The site on Csm2, a CRISPR system Cms protein from Cyanophyceae, posed a problem of mixed chemistry. Its helices presented small or nonpolar side chains, such as alanine and valine, among glutamates, lysines and arginine, so a binder had to cover a greasy surface while accommodating charges of both signs.

Target sequence: MTQTPIPRNSEDITVTMVNKIDKFTLGFQEYDIRELVNHTEKLGQQLVTKQLKTNQIRKFLDAVKRLKSKLDKSETRDFSVIKDDLVLLRPQLAYAAARQQKNNKDLGPVAPFKQVLEAAIKQVDTTKDFDRFVQLVESIIAYHKAAGGQDQ

Starting 72-residue minibinder: DDEAEEFLDSLTGVEFARMFIRYALENPDHSYEFIYNIAKALYDIYEDEMTPEEREAFLRLIARLDELRRRE

Predicted starting complex, target first:
């Protein structure tokens, strides 16, 4: 096998993930865990390449962990306990991305993270969906750090 | 196949972290440096959910990965 210099014909992992998520009919739990891990490895690398800093997304991890704790402490462990709280992440993601956008071709370093999470949140309606969503967020952050992502 | 053996909603965060590391080790393209950085990130994420015994085991794994990456 020869690794010739390939013209920039980038497979955009963000587009791949969003398209896959948008096709789910039973919710985010449909995201196969091995495939999710493989995809988030590529996304983490893309985010490092775009120079995303961990501190720019830490608040979203913290918010998701708070929702997980609230759900785990509830009597029913039913998604309805946190449903409205989760939806409120969407405007926060949108604002973070809008602040970085310079033009239609430079959406900023947080945009791939926002695009994937927004697509995923739309598919979270049950506790099983949310548990998989937590895994998505944690995997992105773990791989971003592993790929060399800096805190600041 | 692992789906058929799992309880509904059975994965805890610590269990996911172990699966994550095992899966990372299965890929021969992953260096020990890369897996070491994953393990450190997962420890930071899941430390508050771990028992003292789980923390100790995880820290031993990190130390072993640190040793392996230095020989790489």

Every structure and outcome here was computed, and none was measured in the lab. Each mutant carried substitutions in the binder and was compared with the baseline, the best design up to that point.

## Mutant 1

I38L/Y46F was predicted to be beneficial and became the baseline. The starting design could not be placed reliably on Csm2, but now the binder's third helix settled there, with Leu38 against target Ala142, Tyr143 and Ala146, and Phe46 against target Glu138. Leucine's shape may have suited the alanine-lined surface, although neither substitution was tested alone.

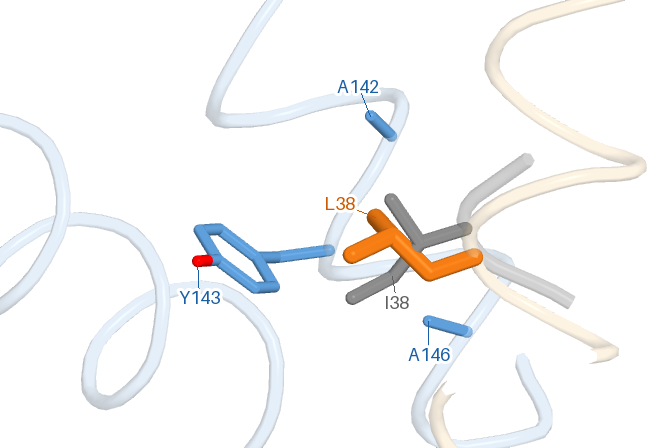
I38L beside target Ala142, Tyr143 and Ala146, with the old side chain gray, the new one orange and target residues blue. These views use one predicted model apiece and draw its polar contacts as dashes; the text goes by what most predictions agree on, which may be fewer bonds.

## Mutant 2

F34Y/E49R was predicted to be deleterious and was dropped. In the third helix, binder Tyr34 gained a hydrogen bond to target Glu41 but lost phenylalanine's contact with Tyr143. Binder Arg49 paired with target Glu138, giving up glutamate's salt bridges to Lys65 and Lys68 and placing positive charge near Lys68. That charge reversal was a plausible cost.

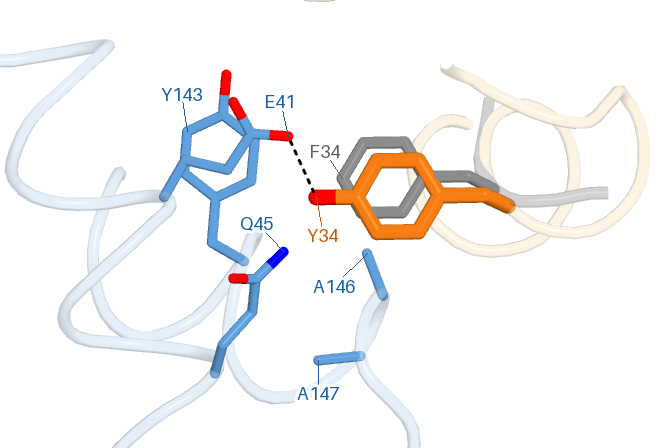
F34Y with target Glu41, Tyr143 and Ala146.

## Mutant 3

For F20L/L42K, the prediction was strongly deleterious, and the baseline stood. Binder Phe20, in the second helix, had touched target Val37, Ser139 and Tyr143, while binder Leu42 had covered target Ala142. The mutant had no dependable binding mode, perhaps because lysine brought a charge onto a nonpolar spot.

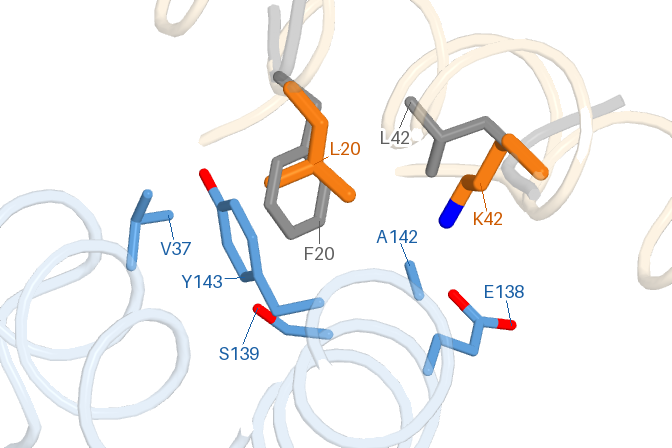
F20L/L42K with target Val37, Ser139, Ala142 and Tyr143.

## Mutant 4

F20M alone was predicted to be strongly beneficial and was carried forward. Binder Met20 kept target Ser139 and Tyr143 but let go of Val37. Elsewhere, binder Phe16 gained target Val37 and Ser139, and binder Leu8 reached target Ile33. Removing the rigid ring probably let the neighbouring residues sit closer to Csm2.

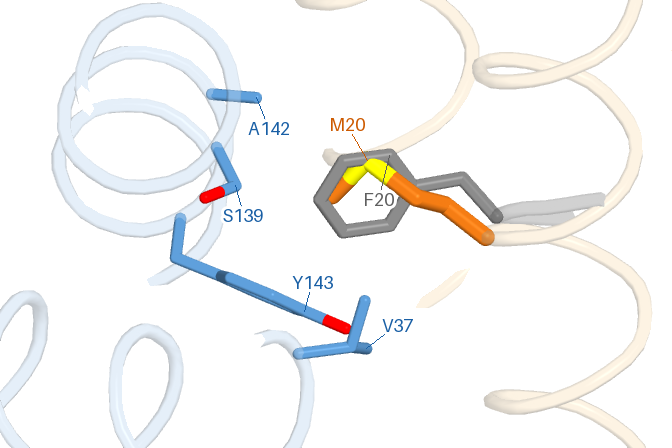
F20M with target Val37, Ser139 and Tyr143.

## Mutant 5

F16N/M20L/A41T was discarded, its predicted effect being strongly deleterious. Binder Phe16 had spanned target Ile33, Val37, Gln135 and Ser139, binder Met20 had met target Ser139 and Tyr143, and binder Ala41 had lain against target Ala142 and Lys145. No reliable placement survived. Asparagine probably could not replace the ring's broad nonpolar face, and threonine may have added crowding.

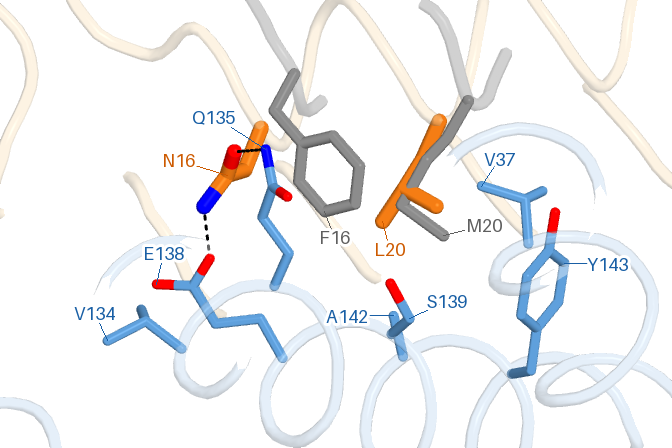
F16N/M20L with target Val37, Gln135, Ser139 and Tyr143.

## Mutant 6

Predicted to be strongly deleterious, F16D/L38V/E49D was not kept. Binder Asp16 hydrogen-bonded to target Gln135, but abandoned Ile33, Val37 and Ser139 and sat near the like-charged Glu138. The shorter binder Val38 lost target Ala142, and binder Asp49 paired with target Lys65 but not Lys68. The loss of nonpolar coverage seemed the likeliest cause.

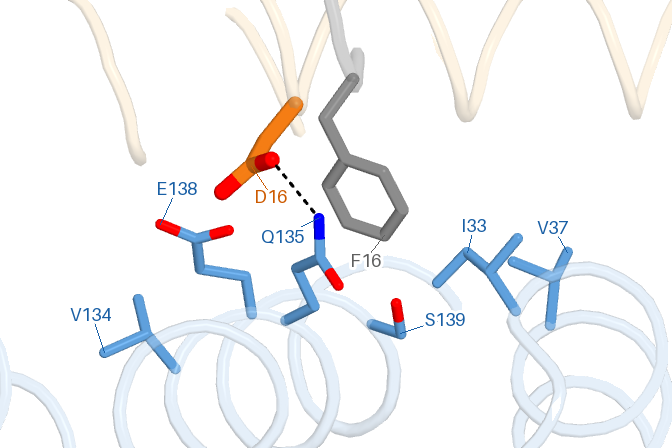
F16D with target Ile33, Val37, Gln135, Glu138 and Ser139.

## Mutant 7

On its own, E49D was predicted to be neutral, leaving the baseline unchanged. Binder Asp49 kept the salt bridge to target Lys65, lost that to Lys68 and no longer approached the acidic Glu138. Binder Leu8 and Asp9 also lost touch with target Ile33 and Arg132, respectively. This pointed to the other substitutions as the main trouble in mutant 6.

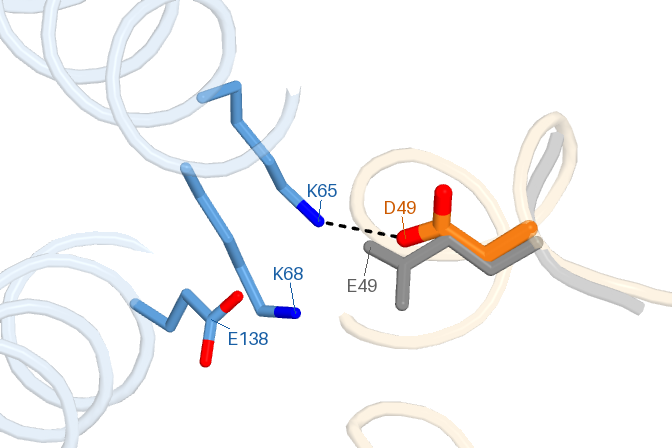
E49D with target Lys65, Lys68 and Glu138.

## Mutant 8

L38G/L42Y had a strongly deleterious predicted effect and was rejected. Both binder leucines had covered target Ala142, with Leu38 extending to Tyr143 and Ala146, and without them the complex could not be modelled with confidence. Glycine presumably left a gap and weakened the helix, while tyrosine may have been too bulky.

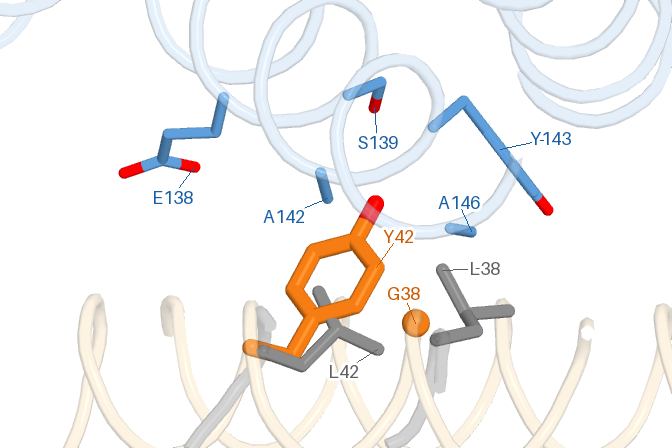
L38G/L42Y with target Ala142, Tyr143 and Ala146.

## Mutant 9

E15P/Y23R/A41G, predicted to be beneficial, replaced the baseline. In the second helix, binder Tyr23 had rested on target Arg34 and Val37. Arginine kept Val37 and added a salt bridge to target Glu41 and hydrogen bonds to target Asn38 and Tyr143. Binder position 15 made no lasting contact before or after, and binder Gly41 only grazed target Lys145, losing alanine's contact with Ala142. Binder Met19 and Met20 also reached target Val37. The arginine's polar network offered the clearest explanation, but was never isolated.

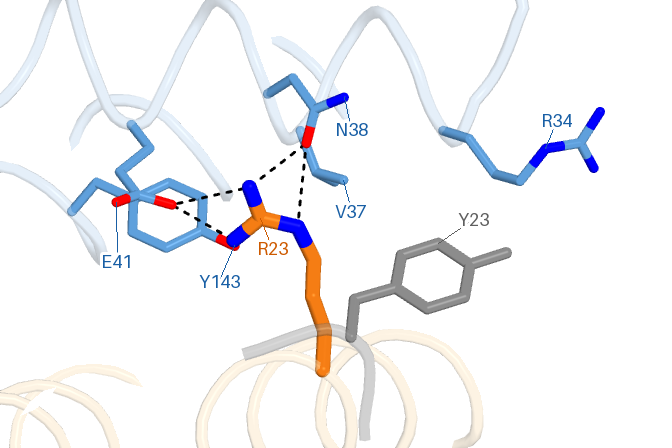
Y23R with target Val37, Asn38, Glu41 and Tyr143.

## Mutant 10

On the new baseline, E49D was predicted to be neutral and was not adopted. Binder Asp49 again held target Lys65 and lost Lys68, this time staying near Glu138. The bridge to Lys68 appeared dispensable.

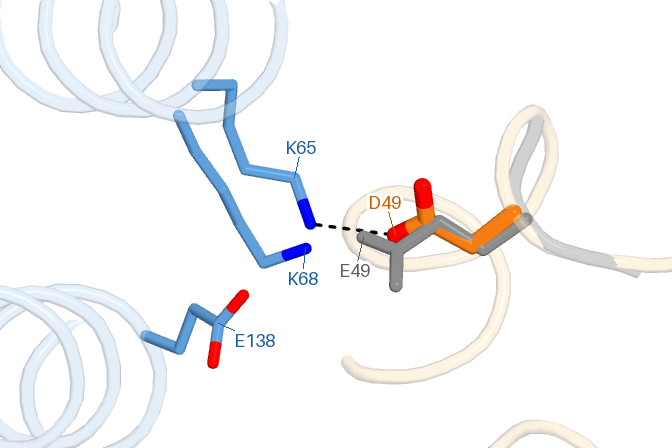
E49D with target Lys65, Lys68 and Glu138.

## Mutant 11

The predicted effect of L38I/L42E/D44S was strongly deleterious, so the baseline remained. Binder Asp44 had only brushed target Arg58, whereas the two leucines had covered the area around target Ala142. The mutant lacked a credible docked structure. Glutamate was probably costly to bury there, and isoleucine, branched near the backbone, may have fitted less well than leucine.

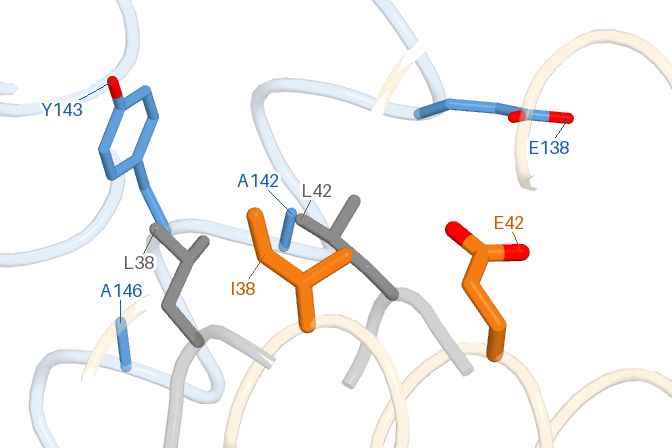
L38I/L42E with target Glu138, Ala142, Tyr143 and Ala146.

## Mutant 12

K40E was predicted to be neutral and was left behind. It removed the like-charge pairing of binder Lys40 with target Lys145, but the glutamate scarcely reached that lysine and formed no salt bridge. Charge apparently mattered little at this edge of the third helix.

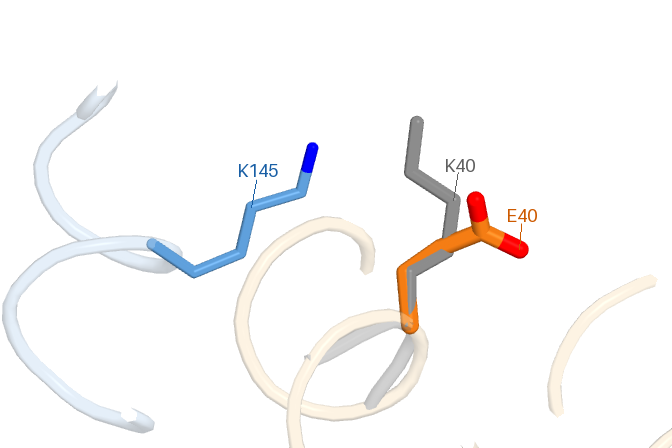
K40E with target Lys145.

## Mutant 13

Together, M20L/F34Y/F46Y were predicted to be neutral, and the baseline held. Binder Leu20 matched methionine's contacts with target Val37, Ser139 and Tyr143. Binder Tyr34 hydrogen-bonded to target Glu41 and touched Ala147 but lost Tyr143, while binder Tyr46 added a hydrogen bond to target Glu138. Unless opposing effects cancelled, all three were tolerated, which shifted suspicion toward their partner substitutions in mutants 2, 3 and 5, and suggested that I38L had mattered more in mutant 1.

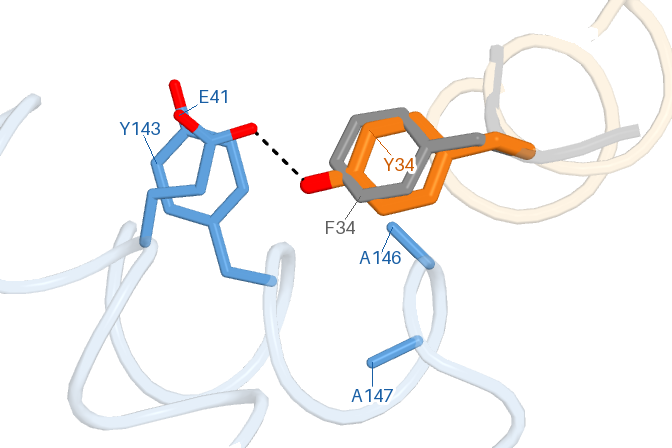
F34Y with target Glu41, Tyr143, Ala146 and Ala147.

## Mutant 14

A neutral effect was predicted for D44N, which was not retained. Like the aspartate, binder Asn44 only skimmed target Arg58, so the lost charge had probably contributed little.

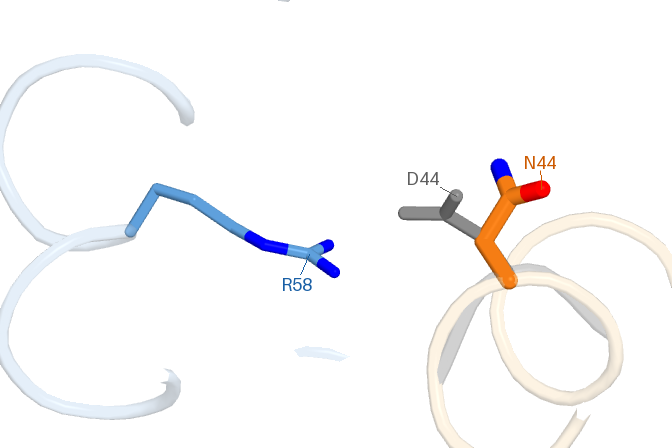
D44N with target Arg58.

## Mutant 15

F16L/I45M/E49I was predicted to be strongly deleterious and was set aside. Binder Leu16 kept target Gln135 but not Ile33, Val37 or Ser139. In the third helix, binder Met45 preserved the backbone hydrogen bond to target Lys65 and the contacts with Glu138 and Ile141, but lost Ala142. Binder Ile49 made no persistent contact, forfeiting glutamate's salt bridges. Even a nonpolar replacement seemed unable to match Phe16's reach, though the losses could not be separated.

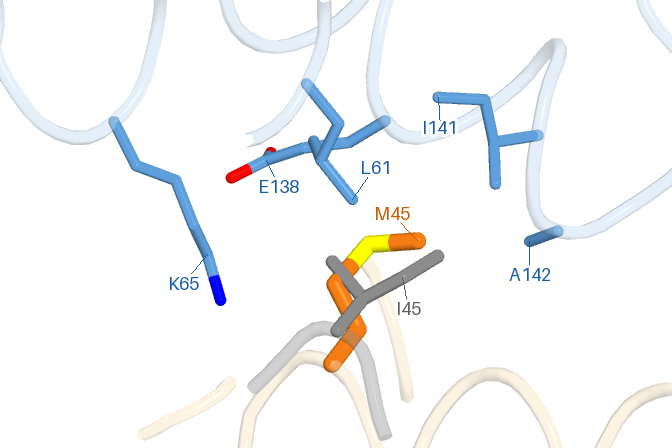
I45M with target Lys65, Glu138, Ile141 and Ala142.

## Mutant 16

With F34R/N37H/I45M, the prediction was strongly deleterious, and nothing was carried forward. Binder Phe34 had lain against target Glu41, Tyr143 and Ala146, whereas arginine made only glancing contact with target Gln45, Ala146 and Ala147. Binder His37 loosened asparagine's contact with target Ala146, and binder His30 lost its hydrogen bond to target Glu41. Binder Met45 kept isoleucine's contacts and added target Leu61, so the damage more likely arose around Ala146.

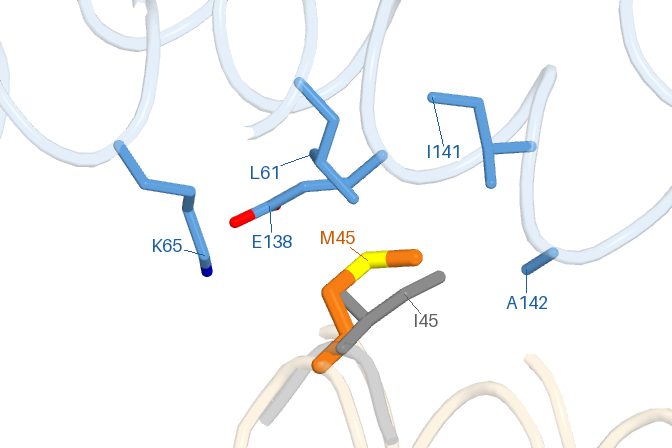
I45M with target Leu61, Lys65, Glu138, Ile141 and Ala142.

## Mutant 17

D44K was predicted to be neutral and did not displace the baseline. Binder Lys44 lost aspartate's faint contact with target Arg58. Tolerance of acid, amide and base suggested that this position lay outside the working interface.

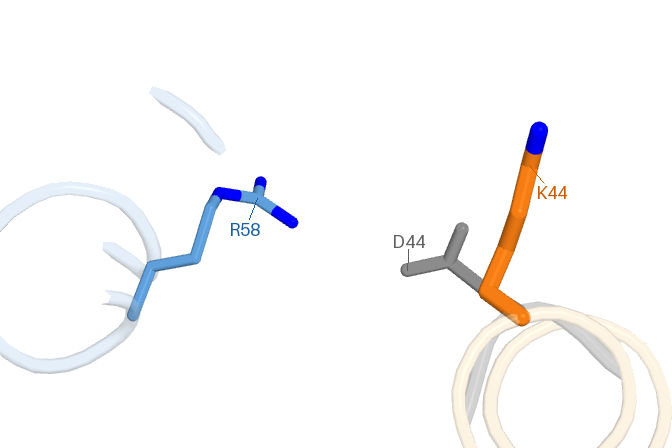
D44K with target Arg58.

## What the predictions favored

The best design was mutant 9, carrying E15P/F20M/Y23R/I38L/A41G/Y46F. It was predicted to be far better than the start, with a confidently modelled interface.

Final sequence: DDEAEEFLDSLTGVPFARMMIRRALENPDHSYEFIYNLAKGLYDIFEDEMTPEEREAFLRLIARLDELRRRE

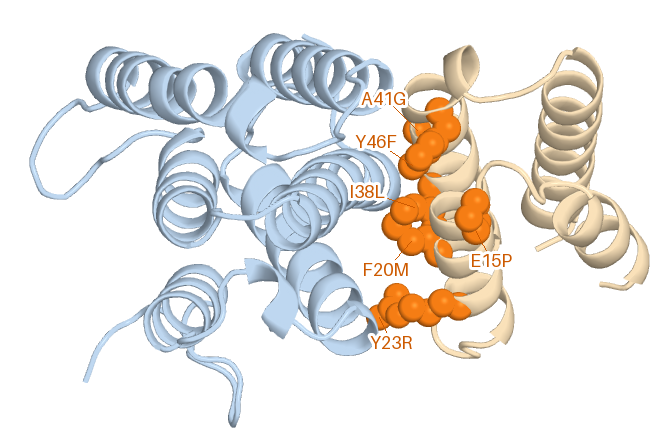
The whole final complex, with the target pale blue, the binder pale orange and side chains that differ from the start as orange spheres.

The predictions favored a nonpolar core from the binder's second and third helices. Binder Phe16 covered target Ile33, Val37, Gln135 and Ser139, and a non-aromatic hydrophobe at binder position 20 met target Val37, Ser139 and Tyr143. Methionine there gave the only isolated gain, and leucine appeared acceptable. Binder Leu38, Leu42 and Ile45 surrounded target Ala142, with phenylalanine or tyrosine suiting binder positions 34 and 46 on either side.

At the rim, the favored design set binder Arg23 against target Asn38, Glu41 and Tyr143, binder His30 against target Glu41, and an acid of either length at binder position 49 against target Lys65. Binder positions 40 and 44 appeared indifferent to charge.

The predictions disfavored shrinking binder Phe16, replacing Leu38 with a smaller or beta-branched residue, putting charge or bulk at position 42, placing arginine at 34 and removing the acid at 49. Each of these came with other substitutions, so the individual penalties remained inferences.